The target is a bacterial KilA-N DNA-binding domain-containing protein.

Target sequence: MNNIVKFEEVEKKIINLRKQKVIIDSDVAKLYGVETRDVNKAVKNNLDKFPVGYIYELTAGELDNLRGEFSTTKFSKTRALPKAFTEKGLYMLATIIKSKRAT

Starting binder sequence: EEEEEALLYNLKVPLAILRAFIKGMSYEEKKERIRKFEEEFLDAVEENADDDDEEEVEEEKELVREFFEKLIELLEAEEEKKKKQ

Folding the sequences together gives this model.
């Protein structure tokens, strides 16, 4: 019973983007206990499994808005905009991570 | 076996994520959404499979079925707890 990732921690990571509930790639990585690069690599290596509407790439304006909403201000250059996973994108990612058989 | 427990452990994060997304739905709505997603996931696994991966595809489909079955079990437990309040 105590082996389940706590619901409250996941709920705090859900944001609204383009009128949809999503979780950004860095938060997805935290939930899985991996690095953001690992999440993005899994997507890149399996692009055919993420049809339109599964994953959004944030615009710079969207990222800036989120930083203000969470009281976090960063003025450094953004090299790569974060990706946001929709509900379907998150379930597809789960099948991919499982099939990679992390040892 | 340890392999079976590892698979269940790998499902805990996606189970928690799904529960967060369906929060606020009625029990009936949650079940309907879960069944619909199960169908969509099974279709996606089959659609993206190569012919030479048939055994692996069937194993993956069984993992998907187990994932959604476990989720329904959790929802049934939550509903029973709710009735006692």
């Amino acid at each position: 019973m105590n082996n389940i990732v706590k619901f409250e921690e996941v709920e705090k990571k859900i944001i609204n983007l383009r009128k949809q509930k999503v979780i950004i790639d860095s938060d997805v990585a935290k939930l899985y206990g991996v690095e953001t690069r690992d999440v993005n690599k899994a997507v890149k290596n399996n692009l055919d499994k993420f049809p339109v509407g599964y994953i959004y790439e944030l615009t710079a304006g969207e990222l800036d808005n989120l930083r203000g909403e969470f009281s976090t201000t960063k003025f450094s250059k953004t090299r790569a905009l974060p990706k946001a996973f929709t509900e379907k994108g998150l379930y597809m990612l789960a099948t991919i991570i499982k099939s990679k058989r992390a040892t | 076996e340890e392999e079976e427990e590892a698979l269940l452990y790998n499902l805990k994060v996606p189970l928690a994520i799904l529960r967060a997304f369906i929060k606020g739905m009625s029990y009936e709505e949650k079940k309907e959404r879960i069944r619909k997603f199960e169908e969509e996931f099974l279709d996606a696994v089959e659609e993206n499979a190569d012919d030479d991966d048939e055994e692996e595809v069937e194993e993956e489909k069984e993992l998907v079925r187990e994932f959604f079955e476990k989720l329904i079990e959790l929802l049934e437990a939550e509903e029973e707890k709710k009735k006692k309040q």

All structures and binding effects here are computed estimates that await experimental confirmation.

In a word, the prediction for F37M is neutral. On the binder's second helix, methionine reaches the same target residues as phenylalanine, Glu87, Lys88 and Tyr91, suggesting that the ring is dispensable. The starting binder remains the best design so far, and only edits from improved variants are carried forward.

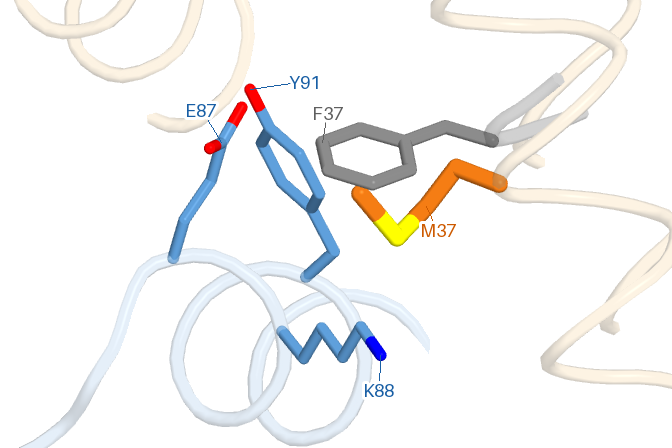
F37M beside the target's Glu87, Lys88 and Tyr91, with the old side chain gray, the new one orange and target residues blue. Here and below, any dashes link polar atoms that lie close in one sampled model; the discussion ignores those that don't recur across predictions.

With E59N applied, predicted binding is maintained. Neither side chain at this third-helix position engages the target consistently, which probably explains why the charge matters little.

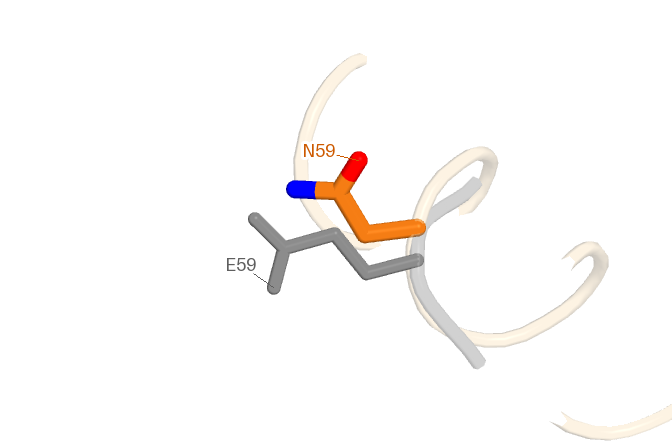
E59N, with the old binder superimposed on the new pose and no target residue close enough to draw.

Think of F37H+E60F as a neutral change to modelled binding. His37 keeps the target's Lys88 and Tyr91 but lets go of Glu87, while Phe60 finds Lys49 from a previously idle position.

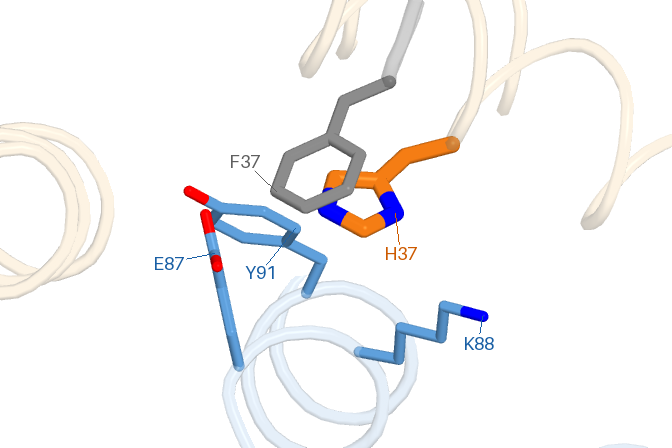
F37H with the target's Glu87, Lys88 and Tyr91.

Carrying L63I, the binder is expected to bind much as the best design so far does. Leucine makes no lasting contact from the third helix, and isoleucine only grazes the target's Ser99.

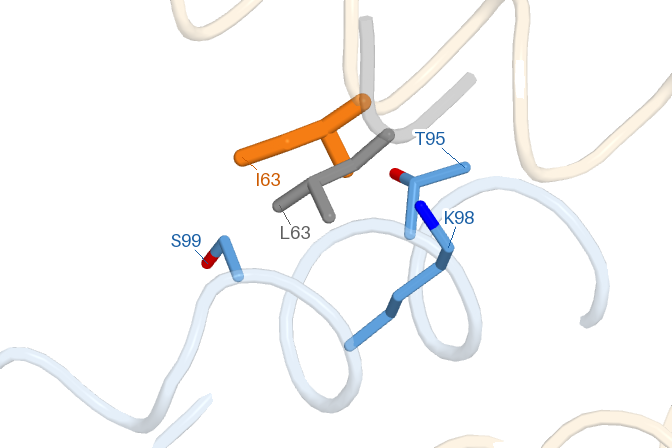
L63I near the target's Thr95, Lys98 and Ser99, with the old binder superimposed on the new pose.

The computed grip of the F41T variant neither tightens nor loosens. Phe41, on the second helix, covers the target's Tyr91, Met92 and Thr95, whereas threonine retains only Met92. The ring apparently contributes less than its contacts suggest.

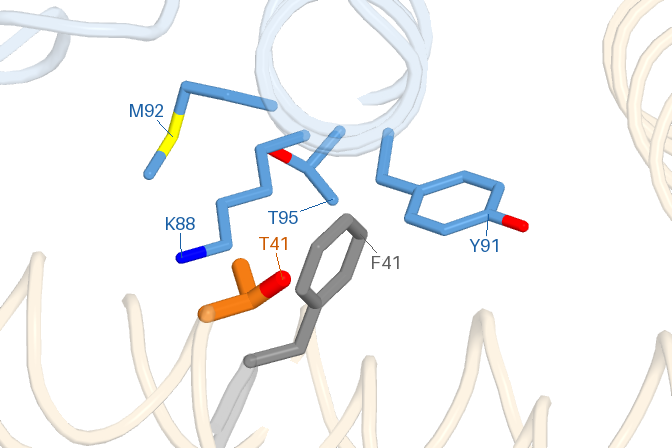
F41T with the target's Lys88, Tyr91, Met92 and Thr95.

Consider R33L+F37D+F41E. Relative to the best design so far, predicted affinity is lowered, and the binder cannot be placed reliably. The edits remove Arg33's salt bridge to the target's Glu87 and put acids where rings met Tyr91. Burying charge is costly and may contribute, but no edit is tested alone.

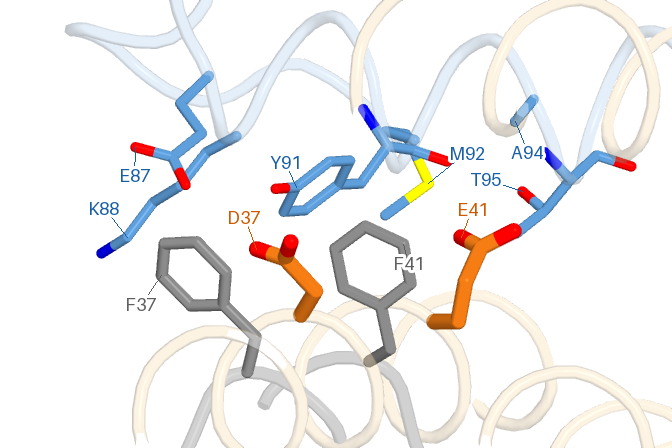
F41E and F37D superimposed on the earlier pose, near the target's Glu87, Lys88, Tyr91, Met92 and Thr95.

Summed up, I17L+A20P+E40Q is computed to be neutral, although the binder repositions. On the first helix, Leu17 keeps the target's Leu31 but trades Val10 and Leu90 for Tyr32, and Pro20 adds Ile14 to Phe7 and Val10. Gln40 merely brushes Lys88, with which glutamate formed a salt bridge. Gains and losses may cancel.

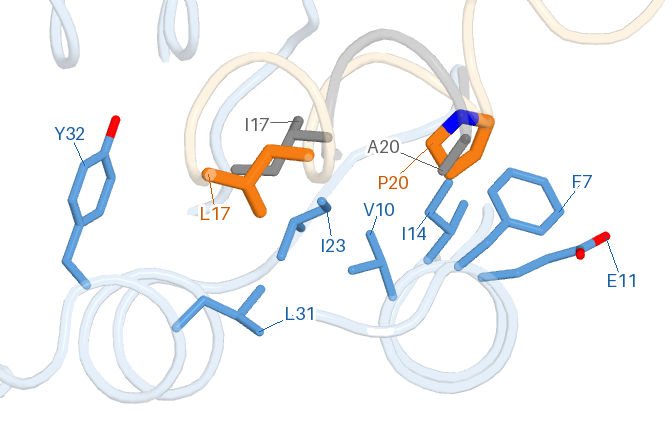
I17L and A20P with the target's Phe7, Val10, Ile14, Leu31 and Tyr32.

With A44N applied, binding is predicted to be enhanced. Neither residue at this second-helix position holds a stable contact, and the binder's Leu7 and Phe21 lose the target's Lys98 and Ile23, respectively. The contacts do not explain the gain. A44N is carried forward.

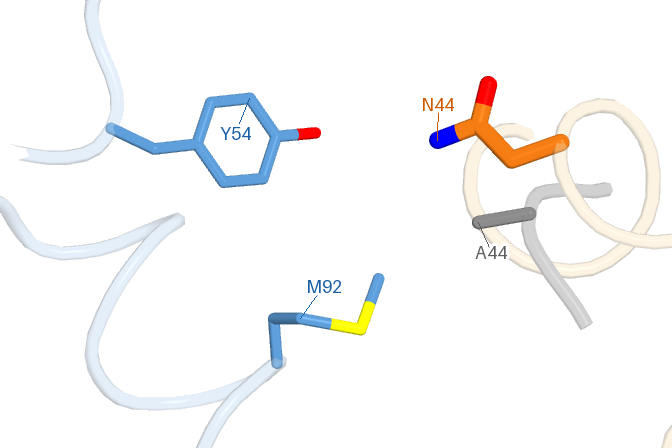
A44N near the target's Tyr54 and Met92.

Think of Y9H+P14N+F21L as a predicted upgrade. On the first helix, His9 replaces an unengaged tyrosine, hydrogen-bonds to the backbone of the target's Leu31 and rests against Tyr32. Asn14 exchanges proline's nonpolar contacts with Tyr32 and Ala94 for a hydrogen bond to Tyr32 and contact with Tyr91. Leu21 keeps Lys21 and Glu87 but gives up Ile14 and Leu90.

The binder settles differently, and its Asn10 now hydrogen-bonds to the target's Ala94 backbone. The new bonds, perhaps helped by a more regular helix without proline, plausibly account for the gain. All three edits are kept.

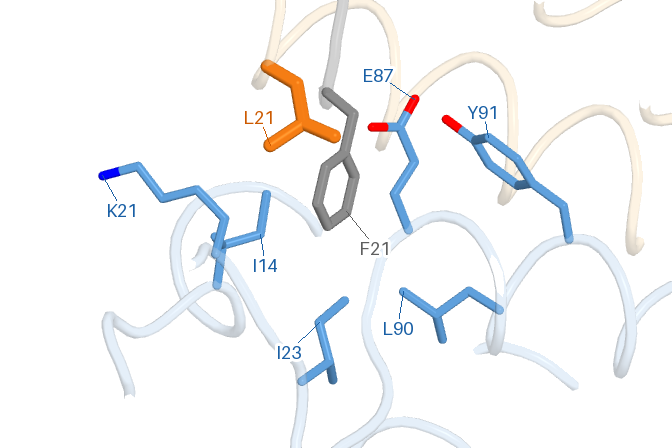
F21L with the target's Ile14, Lys21, Ile23, Glu87, Leu90 and Tyr91.

Carrying F37M+N44A+E47I, the binder is expected to be weaker than the best design so far. Met37 preserves contact with the target's Tyr91, and Ile47 leans more firmly on Lys49 and Met92. However, Asn44 by now touches Met92 and Thr95, and alanine keeps only Met92. The binder's Asn48 also loses its hydrogen bond to Thr95, so a poorer fit there may outweigh the added nonpolar contact.

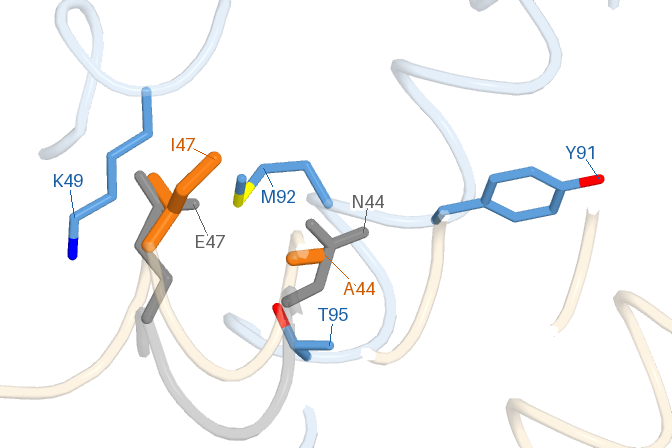
N44A and E47I with the target's Lys49, Tyr91, Met92 and Thr95.

The modelled grip of the V13R+E47M+N48W variant loosens sharply, leaving no dependable arrangement to inspect. Arginine brings a long, charged chain where Val13 nestled against the target's Val5, Leu31 and Tyr32. Tryptophan displaces Asn48, which hydrogen-bonded to Lys49 and Thr95, while methionine replaces the lightly engaged Glu47. Crowding and lost hydrogen bonds are both plausible causes.

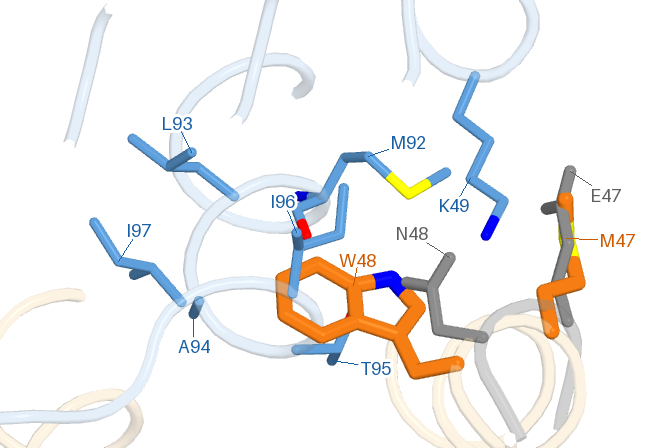
N48W and E47M superimposed on the earlier pose, near the target's Lys49, Met92 and Thr95.

Consider N14F+A20F. Its predicted affinity falls below that of the best design so far. Phe20 extends from the target's Phe7 to Val10, Glu11 and Ile14, and Phe14 meets Tyr91 and Ala94. Yet the hydrogen bond from position 14 to Tyr32 disappears, as does the binder's His9 bond to the Leu31 backbone. The extra surface seems not to repay these losses.

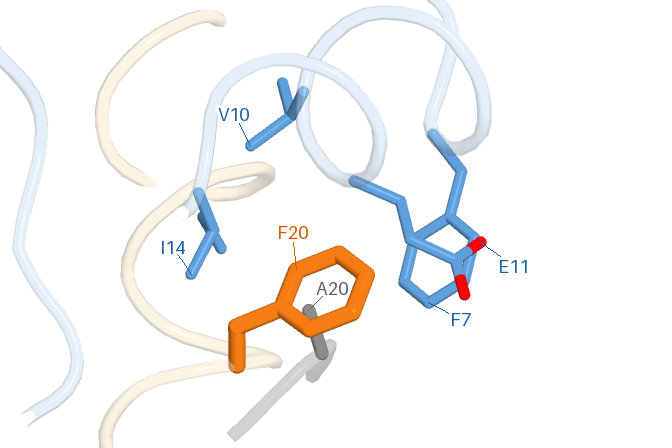
A20F with the target's Phe7, Val10, Glu11 and Ile14.

In short, E3Y+A6L+F37W is computed to be far worse. The binder's Glu3 and Ala6 lay against the target's Lys98, and Phe37 against Tyr91. Enlarging all three may crowd the interface, but the variant's placement is too uncertain to tell.

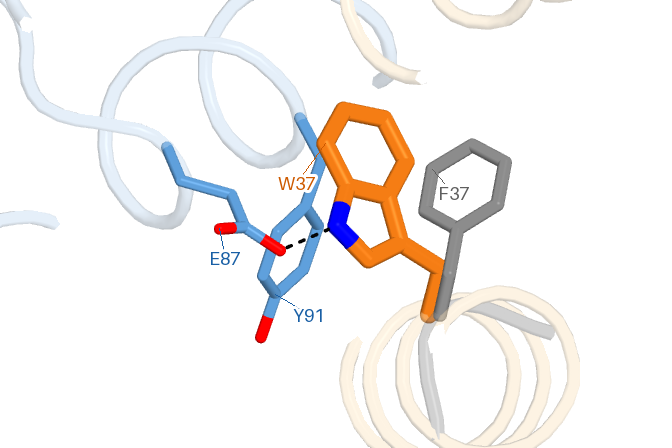
F37W near the target's Glu87 and Tyr91.

With A6V+I17F applied, modelled binding is enhanced. Val6 retains alanine's contact with the target's Lys98. Phe17 keeps Ile23 and Leu90, leaves Val10 and gains Ile14, Lys21 and Glu87. Its ring thus covers much of the patch Phe21 originally occupied, probably a good fit against these nonpolar groups and side-chain stems. Both edits are carried forward.

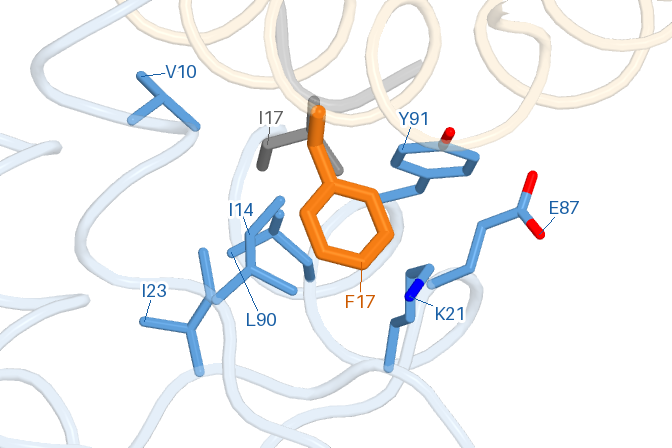
I17F with the target's Val10, Ile14, Lys21, Ile23, Glu87 and Leu90.

Think of E2P+L7F as a downgrade to predicted binding. Position 2, at the start of the first helix, stays clear of the target. Phe7 keeps leucine's contact with the target's Lys98 but loses Thr95, and the binder's Asn10 loses its hydrogen bond to the Ala94 backbone. The ring may disturb that neighboring fit.

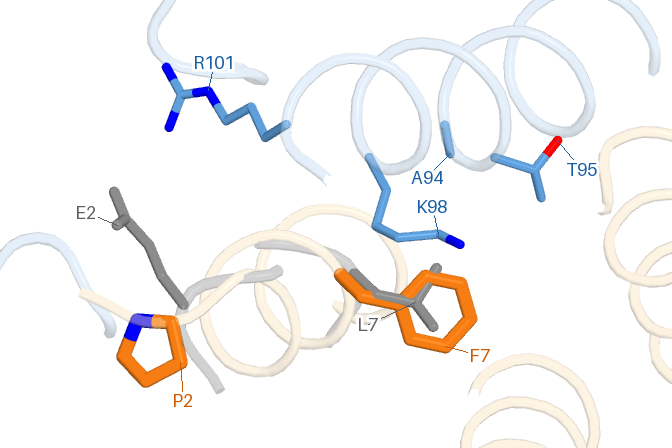
L7F and E2P with the target's Ala94, Thr95, Lys98 and Arg101.

Carrying A16L+A20R+F41V, the binder is predicted to be stronger than the best design so far. Leu16 adds the target's Val5 and Lys6 to Phe7 and Val10. Arg20 stretches along Phe7 and Ile14 and takes over the Glu11 salt bridge from the binder's Lys23, despite approaching the target's positively charged Lys21. Val41 only skims Thr95, while the binder's Glu40 swaps its Lys88 salt bridge for a hydrogen bond to Tyr54. Fuller coverage by the first helix is a likely reason for the gain, and all three edits are kept.

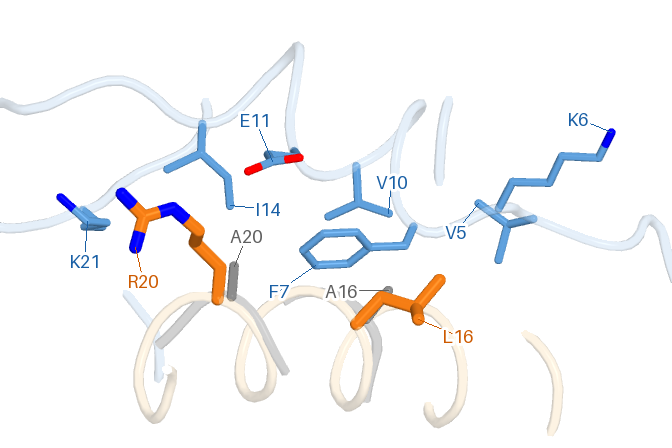
A20R and A16L with the target's Val5, Lys6, Phe7, Val10, Glu11, Ile14 and Lys21.

This variant is the overall best, with a confidently modelled interface and far better predicted binding than the start. It carries A6V+Y9H+P14N+A16L+I17F+A20R+F21L+F41V+A44N.

Final sequence: EEEEEVLLHNLKVNLLFLRRLIKGMSYEEKKERIRKFEEEVLDNVEENADDDDEEEVEEEKELVREFFEKLIELLEAEEEKKKKQ

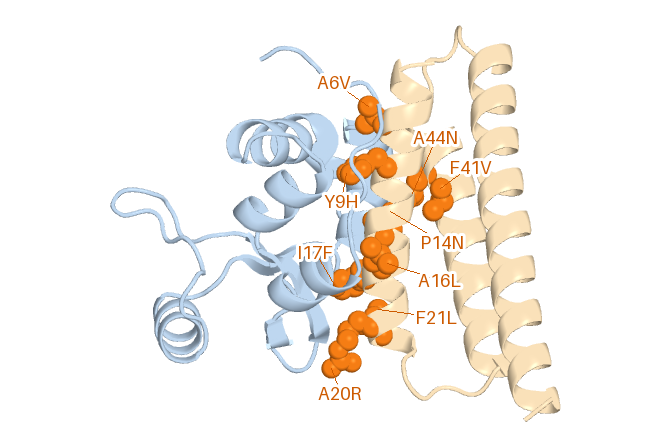
The final complex, with the target pale blue, the binder pale orange and side chains that differ from the start as orange spheres.

The predictions favor a first helix that combines nonpolar fit with well-placed hydrogen bonds. The binder's Val13 and Leu16 cover the target's Val5, Phe7, Val10, Leu31 and Tyr32 between them, and aromatic Phe17 lies against Ile14, Ile23 and Leu90. Polar His9, Asn10 and Asn14 bond to the Leu31 backbone, Ala94 backbone and Tyr32, respectively, and long, positive Arg20 pairs with Glu11.

On the second helix, the favored designs keep Arg33 opposite the target's Glu87 and asparagines at 44 and 48 near Thr95. Position 37 tolerates methionine or histidine, and position 41 needs no ring. The predictions argue against acids at 37 and 41, arginine at 13, and large aromatics at 7, 14 or 48, or tryptophan at 37, though each caution comes from a combined variant and cannot be pinned on one residue.